The target is a 4'-phosphopantetheinyl transferase superfamily protein from Chryseobacterium.

Target sequence, possibly a single domain: MMLFDILKKKYRLHMTDNDIRFTKNKKPFFEDAPINFNISHAHHISICGVTEDGEIGIDIEKIQPVKIEDLGFCLTPNEKKKINESMNKDQLIIDIWTRKESLIKLIGKGLTIPLSEIETQSAEDNDTLLYNGQNFNIKKIYIADDYCCYVCSELPIKDISINEFKN

Starting nanobody, numbered sequentially along the chain: QVQLVESGGGLVQAGGSLRLSCAASGSTIRDDLIGWYRQAPGKQRDFLAVILNDDNPQYADSVKGRFTISRDNAKNTAYLQMNSLKVEDTAVYYCAALESGRLRFDYWGQGTQVTVSS

Predicted starting complex, target first:
């Protein structure tokens, strides 16, 4: 597994699945490692975000048709407006969703956050999300065509390295 | 995998009340978002209410003040209390469950008919 290989090679730590702990909302973590991580899966792609600084949330989604009428309760008024104006509504909906999920996974409290209270379409800054009067840092990551991926942190996101591992 | 079964539908006169139940099996719905929807013949499916796992309900404007969504995690069941029913509330009512990280409701019940007569 990529995460254990990083721990072994970079930090000289020999950890296994037995060292993984979980919060009450089922977010995995290591209690005794110098890193924080978060995992996401979409279709045939699994991704693991790893950082030495603060908590991290990551989400990946496949771009595909979405039934907007079932999900309207998740959207801010500004997001609804932007979707109505878009020439590619499915892609925008999935982009908005992926941003929100990265924040939810950062916070680690599951669906206790009303999704319509997370603003993703602020006028001039696509590198932040607004929730409860606080800005959270996000960054879009290219993983593959027809996929959307975001990482979220309370800290500035500076250098991103992408490592691909094949089975 | 969650299976959902609605019950409690039937015939009721305008102004009356009904309580719908959504019994889940296969796994707990404690961590899921639970929604209620309805569909009248020839119309699109309408959102009615949704409840988050921290008991923070949201409602469509058309049913605010008349409908109340709730759940009982010990019984693995969600409820929709419907008061002050109107003829226009006649529809098939569906419950649905959405797991965290999903873009759509993955689990839908078969529906229960509610008919409101004048």
């Amino acid at each position: 597994m990529m995460l254990f290989d990083i721990l072994k090679k970079k930090y000289r730590l020999h950890m296994t699945d037995n060292d993984i702990r979980f919060t009450k909302n089922k977010k995995p973590f290591f209690e005794d490692a110098p890193i924080n991580f978060n995992i996401s899966h979409a279709h045939h792609i699994s991704i693991c975000g790893v950082t030495e600084d603060g908590e991290i949330g990551i989400d990946i989604e496949k771009i595909q048709p979405v039934k907007i009428e079932d999900l309207g309760f998740c959207l801010t008024p500004n997001e609804k407006k932007k979707i109505n104006e878009s020439m590619n509504k499915d892609q925008l909906i999935i982009d908005i969703w992926t941003r929100k999920e990265s924040l939810i996974k950062l916070i680690g409290k599951g669906l206790t956050i009303p999704l319509s209270e997370i603003e993703t379409q602020s006028a001039e800054d696509n590198d932040t999300l607004l929730y409860n009067g606080q800005n959270f840092n996000i960054k879009k990551i290219y993983i593959a065509d027809d996929y959307c991926c975001y990482v979220c942190s309370e800290l500035p996101i500076k250098d991103i390295s992408i490592n691909e591992f094949k089975n | 995998q969650v299976q959902l079964v609605e019950s409690g539908g039937g015939l009721v006169q305008a102004g009356g009340s009904l309580r719908l139940s959504c019994a889940a099996s296969g796994s707990t719905i404690r961590d899921d978002l639970i929604g209620w929807y309805r569909q009248a013949p020839g119309k699109q499916r309408d959102f009615l209410a949704v409840i988050l796992n921290d008991d923070n309900p949201q409602y469509a404007d058309s049913v605010k003040g008349r409908f109340t969504i709730s759940r009982d995690n010990a019984k693995n069941t969600a409820y929709l209390q419907m008061n002050s029913l109107k003829v226009e509330d006649t529809a098939v009512y569906y419950c649905a469950a959405l797991e965290s990280g999903r873009l759509r409701f993955d689990y839908w019940g078969q529906g229960t008919q509610v008919t409101v007569s004048s």

All structures and binding effects described here are predicted by computation, and none has been measured.

## Variant 1: L33→Q

The first mutation is L33→Q, in the binder's CDR1, and computed binding goes down from the starting design. The leucine lies against target F73 and L111, two hydrophobic side chains. With glutamine in its place, the complex cannot be modelled reliably, so there are no new contacts to interpret. A polar amide is probably a poor partner for this greasy surface. The starting design remains the current lead.

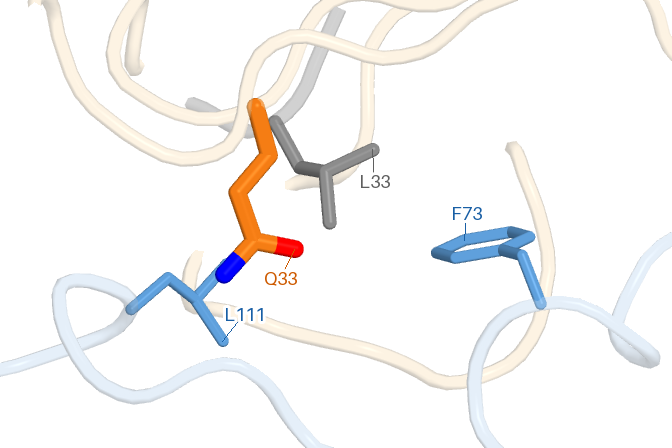
L33→Q near target F73 and L111, with the variant laid onto the earlier pose, the old side chain in gray, the new one in orange and target residues in blue. The close-ups each come from a single predicted structure, whose polar contacts are dashed; the text counts only contacts that most of the models share.

## Variant 2: R104→N

With R104→N in CDR3, computed binding goes up. The arginine only grazes target Q64, whereas the asparagine hydrogen-bonds to the backbone of target P65 and K67 and rests against V66. A short amide seems well suited to the exposed backbone of this loop.

The rest of the interface shifts too. Binder N56 and Q58 gain contact with target T112 and P114, respectively, while hydrogen bonds from binder N53 to target T112 and from binder G101 to target E101 disappear. This variant becomes the current lead.

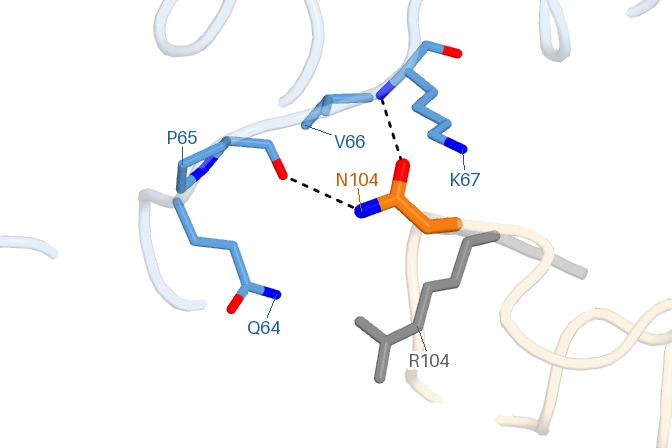
R104→N beside target Q64, P65, V66 and K67.

## Variant 3: N56→Y + N104→L

Combining N56→Y in CDR2 with N104→L in CDR3 sends computed binding down. In the current lead, both asparagines hydrogen-bond to target backbone, N56 at L111 and T112, and N104 at P65 and K67. The variant yields no dependable binding arrangement. Leucine cannot make side-chain hydrogen bonds and tyrosine is much bulkier than asparagine, so either mutation could be responsible. Neither is kept.

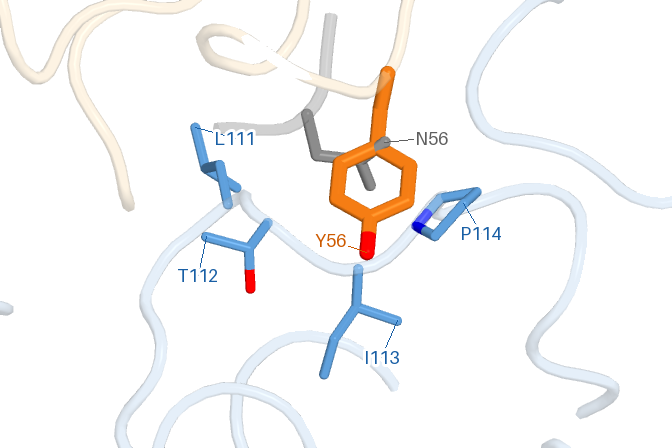
N56→Y beside target L111, T112, I113 and P114.

## Variant 4: L52→Y + N53→I

Computed binding goes up with L52→Y + N53→I, at neighbouring CDR2 positions. Previously, binder L52 contacts only target L111, and N53 just brushes target N25 and L111. Now the tyrosine lies along the target loop from L111 to P114 and hydrogen-bonds to the backbone of L115. The isoleucine covers target G110, L111 and T112, and its backbone hydrogen-bonds to that of L111. The pair plausibly matches a loop that offers both nonpolar surface and free backbone groups, though this variant cannot divide the credit.

Binder Q58 also moves from target P114 to F73, where it bonds to the backbone. Binder N56 loses contact with target T112, and binder N104 loses its bond to target P65. Both mutations join R104→N in the current lead.

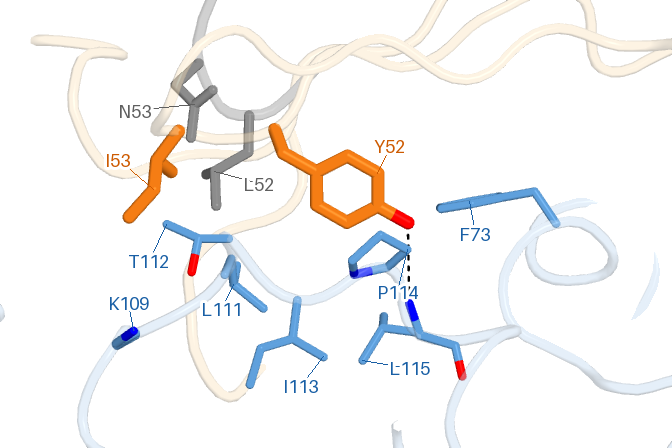
L52→Y + N53→I, with the old binder laid onto the new pose, near target F73, K109 and L111 through L115.

## Variant 5: R102→S

R102→S, in CDR3, leaves computed binding about the same. Arginine and serine both make only glancing contact with target W97. Since removing a long, charged side chain has so little effect, this one probably contributes little to the interface. The current lead keeps R102.

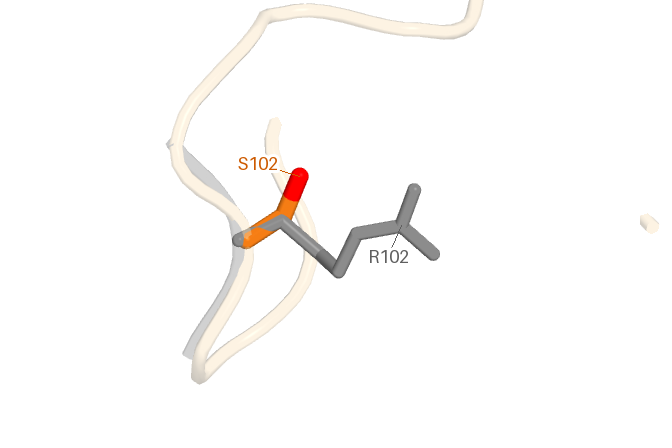
R102→S, with no target residue close enough to be drawn.

## Variant 6: D54→S + L98→E

For D54→S in CDR2 together with L98→E in CDR3, computed binding goes down. The serine keeps the aspartate's contact with target T112 and adds a hydrogen bond to its backbone. The glutamate, like the leucine, only skims target W97 and L111. Elsewhere, binder N104 loses its bond to the target K67 backbone. That loss may matter, as may placing a charge beside hydrophobic residues, but the two mutations cannot be judged separately. Both are dropped.

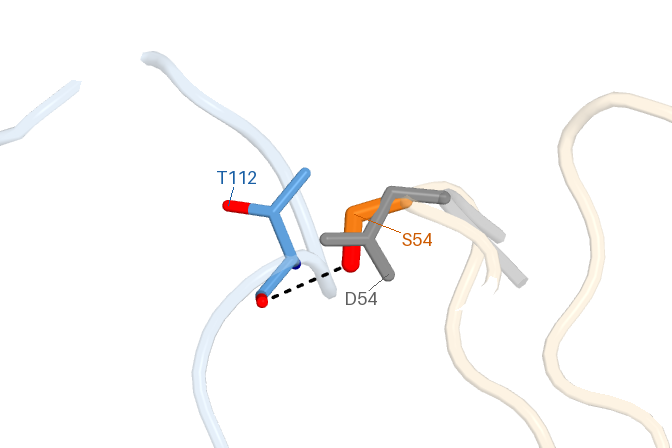
D54→S next to target T112.

## Variant 7: N56→M

Computed binding holds roughly steady with N56→M in CDR2. Since variant 4, this asparagine has had only a marginal contact with target P114, and methionine does no more. The position now appears to lie at the edge of the interface, where a longer, nonpolar side chain finds little to cover. N56 stays.

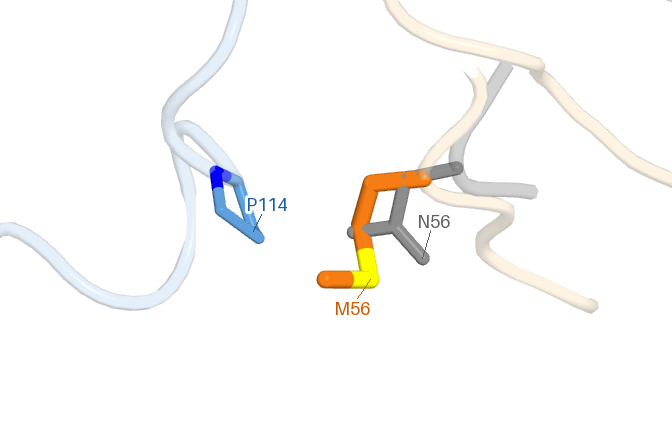
N56→M near target P114.

## Variant 8: Y52→N + L98→I

This variant pairs Y52→N in CDR2 with L98→I in CDR3, and computed binding goes down. The tyrosine's broad contact with target L111 through P114 and its bond to L115 give way to an asparagine that reaches only T112, bonding to its backbone. The isoleucine picks up target F73, where the leucine only skirted W97 and L111.

Binder I53 also loses its side-chain contact and backbone bond with target L111, and binder D31 loses its salt bridge to target K26. Removal of the aromatic ring is a likely cause, although L98→I may contribute. The current lead is unchanged.

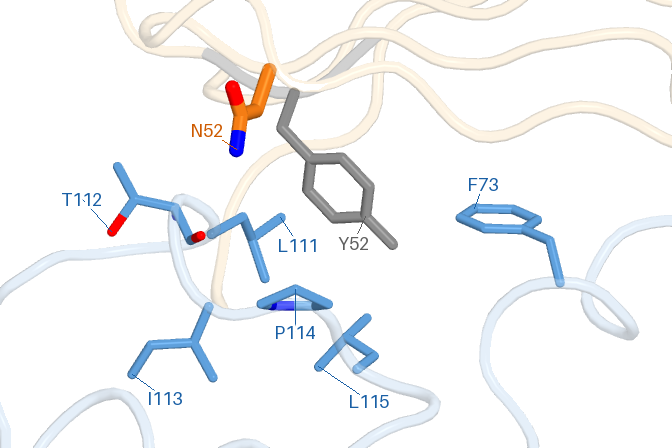
Y52→N near target F73 and L111 through L115.

## Variant 9: Y52→L

Returning this CDR2 position to its original residue, Y52→L, brings computed binding down. Leucine contacts only target P114 and makes no bond to L115. The backbone bond between binder I53 and target L111 goes as well, along with both interactions of binder Q58 with target F73.

Because I53 is still present, this variant isolates the value of the tyrosine, which appears both to cover the target loop and to hold neighbouring binder residues in place. Y52 is retained.

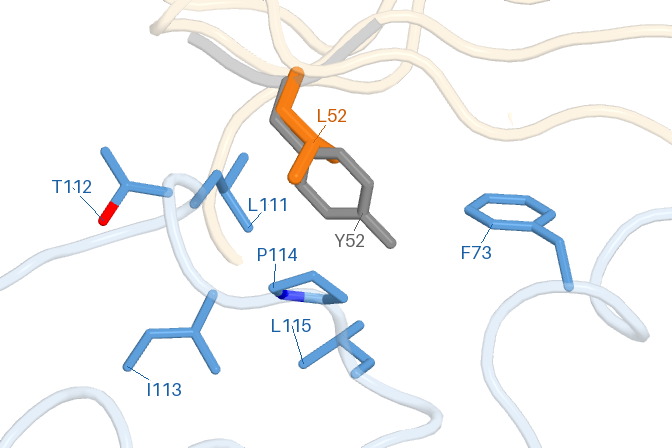
Y52→L near target F73 and L111 through L115.

## Variant 10: Y52→G + S100→Q

Computed binding goes down when Y52→G in CDR2 is combined with S100→Q in CDR3. Glycine has no side chain to spread along the target loop and only just reaches L111. Binder I53 comes away from target L111 and T112, and binder Q58 no longer rests against target F73.

The glutamine keeps the serine's contact with target L111, and binder N104 regains its bond to target P65. The losses cluster in CDR2, which points to the missing tyrosine without clearing S100→Q. Neither mutation goes forward.

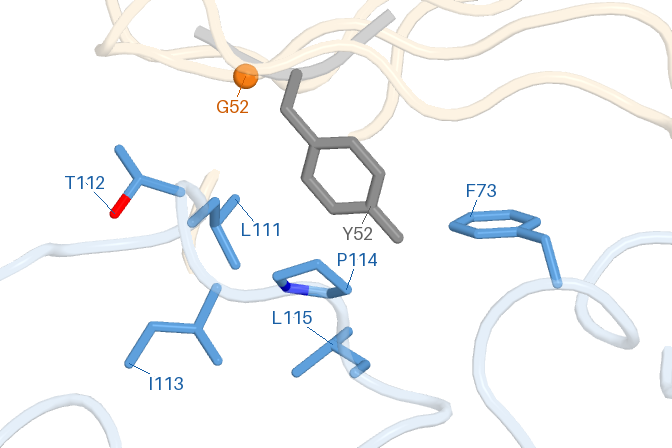
Y52→G near target F73 and L111 through L115.

## Variant 11: G101→D

G101→D, in CDR3, makes no appreciable difference to computed binding. The glycine sits at the fringe of target E61, W97 and E101, and the aspartate only grazes the two glutamates. An added acid might be repelled by them, but it apparently stays far enough away to be tolerated. The current lead keeps its glycine.

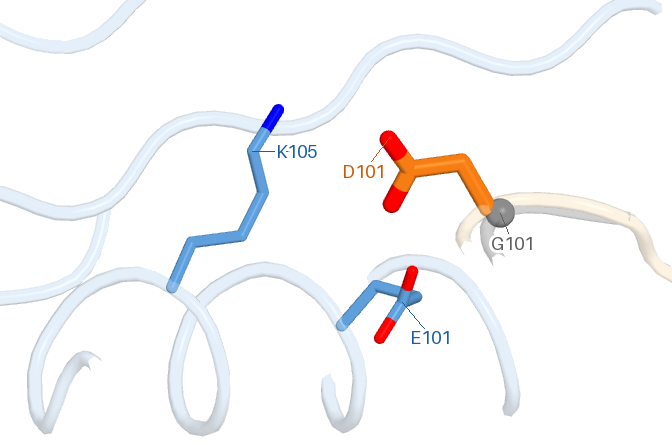
G101→D near target E101 and K105.

## Variant 12: S100→L

With S100→L in CDR3, computed binding is essentially unchanged. The leucine maintains the serine's contact with target L111 and extends to target I104. New hydrogen bonds also run from the backbone of binder G101 to target E101, and from that of binder R102 to target W97. These additions look favorable, and the contacts do not explain why they bring no gain. The mutation is not adopted.

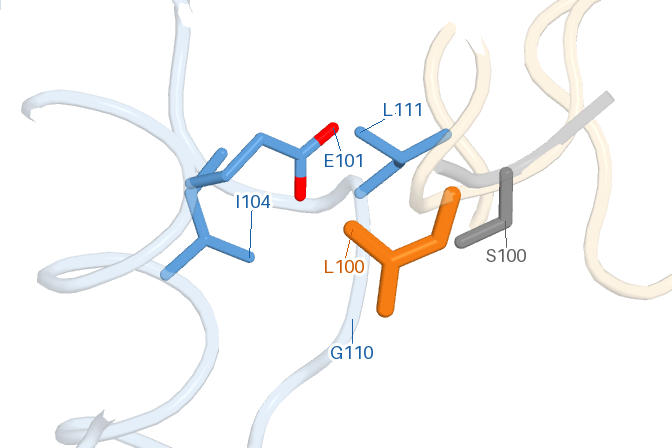
S100→L among target E101, I104, G110 and L111.

## Variant 13: S100→N

S100→N, at the same CDR3 position, leaves computed binding about level with the current lead. Asparagine rests against target L111 just as serine does. One small polar side chain seems to serve as well as another here, and S100 remains.

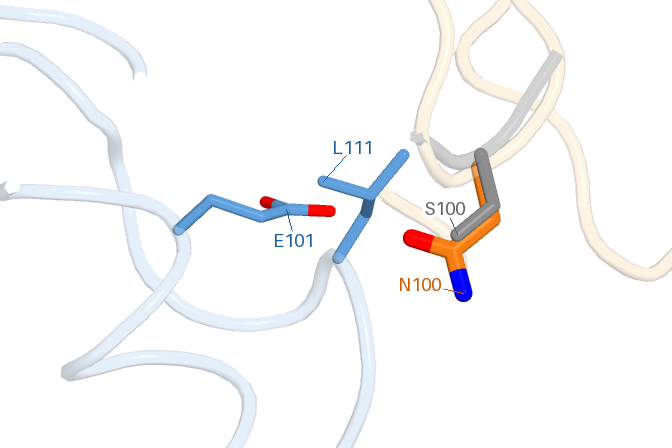
S100→N near target E101 and L111.

## Variant 14: V50→T + Q58→H

Two CDR2 mutations, V50→T + Q58→H, take computed binding down. Both original residues lie against target F73, and the glutamine also hydrogen-bonds to its backbone. Threonine, similar in shape to valine, preserves its contact, but histidine forms no lasting interaction with the target. Losing the glutamine's hold is the more visible explanation, though a polar hydroxyl beside the phenylalanine ring could also carry a cost. Both mutations are set aside.

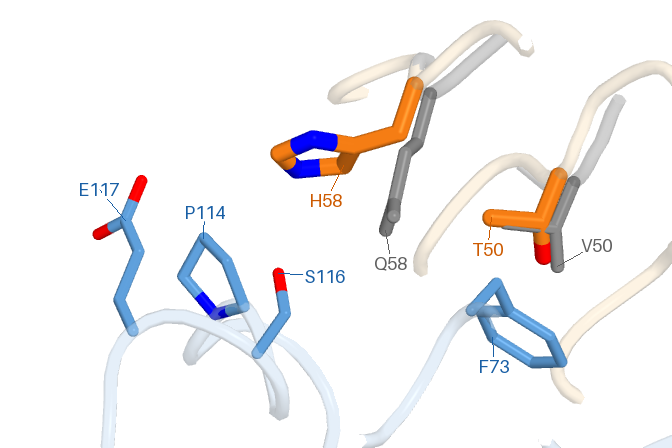
V50→T + Q58→H near target F73, P114, S116 and E117.

## Variant 15: L103→P

L103→P, in CDR3, moves computed binding up. Proline sits against the same helical target residues as leucine, I94 and W97, and the neighbouring binder N104 recovers its hydrogen bond to the target P65 backbone. Proline restricts the backbone while still presenting a nonpolar ring, so it may hold CDR3 in a shape that suits both the helix and the nearby loop. The mutation is carried into the current lead.

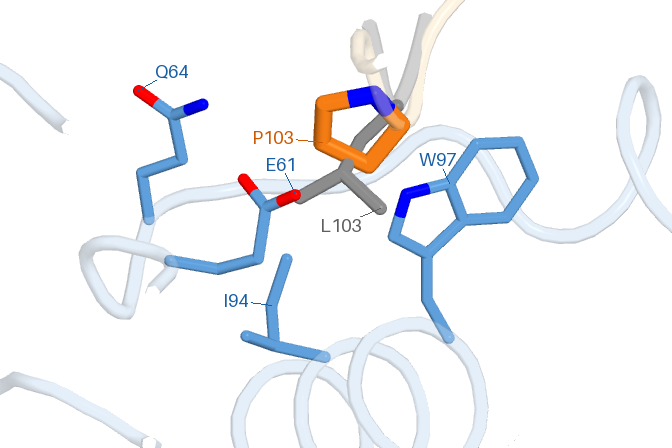
L103→P near target E61, Q64, I94 and W97.

## Variant 16: L33→R

With L33→R in CDR1, computed binding goes down sharply. The arginine keeps contact with target L111, reaches W97 and forms a salt bridge with E101, but it gives up the leucine's contact with F73. Three hydrogen bonds vanish elsewhere: binder Y52 to target L115, binder I53 to target L111, and binder N104 to target K67. Binder R30 also comes close to the similarly charged target K26.

Fitting a long, charged side chain here seems to disturb both CDR2 and CDR3, at a cost the salt bridge cannot repay. Together with variant 1, this suggests that the position needs a hydrophobic residue. L33 stays.

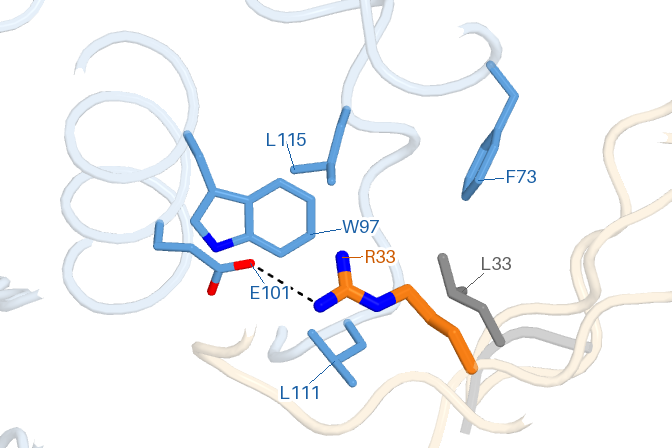
L33→R among target F73, W97, E101, L111 and L115.

## Variant 17: S100→E

Computed binding shows little change with S100→E in CDR3. The glutamate preserves the serine's contact with target L111, while bringing its negative charge near target E101 without an evident penalty. Leucine, asparagine and glutamate all perform much like serine, so this position appears permissive. The current lead keeps S100.

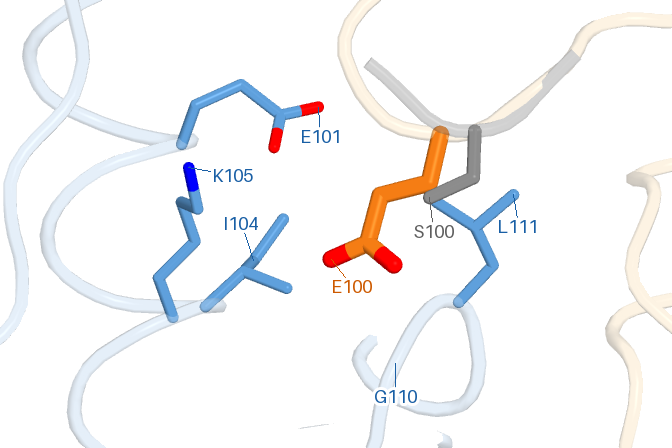
S100→E near target E101, I104, K105, G110 and L111.

## Variant 18: Y52→F + P103→I

When Y52→F in CDR2 accompanies P103→I in CDR3, computed binding goes down. Phenylalanine still covers target L111 through P114, but it lacks the hydroxyl, and the bond to the L115 backbone is gone. Isoleucine keeps the proline's contacts with target I94 and W97 and adds V66, which binder N104 in turn loses. The missing hydrogen bond, the loss of proline's rigidity, or both could account for the decline. Neither mutation is kept.

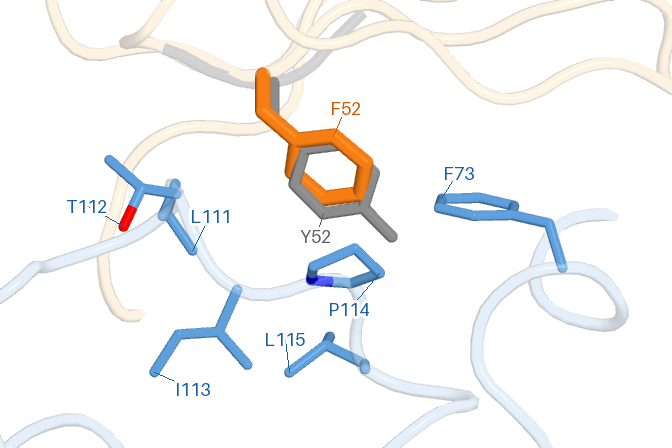
Y52→F near target F73 and L111 through L115.

## The final design and what the predictions favor

The best design overall is variant 15, which carries L52→Y + N53→I + L103→P + R104→N. Its computed binding is far above that of the starting design, and its interface is modelled with moderate confidence.

Final sequence: QVQLVESGGGLVQAGGSLRLSCAASGSTIRDDLIGWYRQAPGKQRDFLAVIYIDDNPQYADSVKGRFTISRDNAKNTAYLQMNSLKVEDTAVYYCAALESGRPNFDYWGQGTQVTVSS

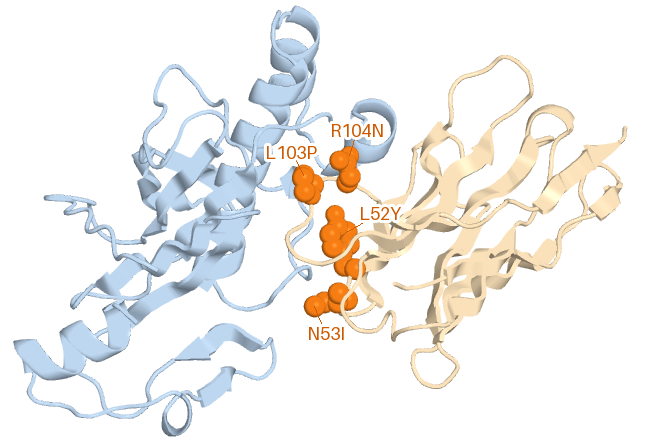
The whole final complex, with the target in pale blue, the binder in pale orange and the side chains that differ from the start as orange spheres.

The predictions favor nonpolar cover for target F73 and L111. Binder L33 touches both, with F47, V50 and F105 also gathered around F73. Binder Q58 adds a bond to the F73 backbone and is worth preserving, although it was only changed together with V50.

Along target G110 through L115, the favored combination is broad contact plus hydrogen bonds to the backbone. Tyrosine at binder position 52 supplies both, and every variant replacing it has lower computed binding. I53 fits alongside it, though its separate contribution is untested. In CDR3, the predictions favor proline at 103 against target I94 and W97, and a short amide at 104 bonding to the backbone of target P65 and K67.

The model also has salt bridges from binder D31 to target K26 and from framework R45 to target D70, with framework Y37 and W108 contacting D70 as well. None of these binder residues was mutated, so their importance is inferred from structure alone.

Binder positions 56, 100, 101 and 102 tolerate the single mutations tried but gain nothing from them. The predictions argue against polar or charged residues at 33, smaller side chains at 52, and any new contact that comes at the expense of the hydrogen bonds to the target's backbone.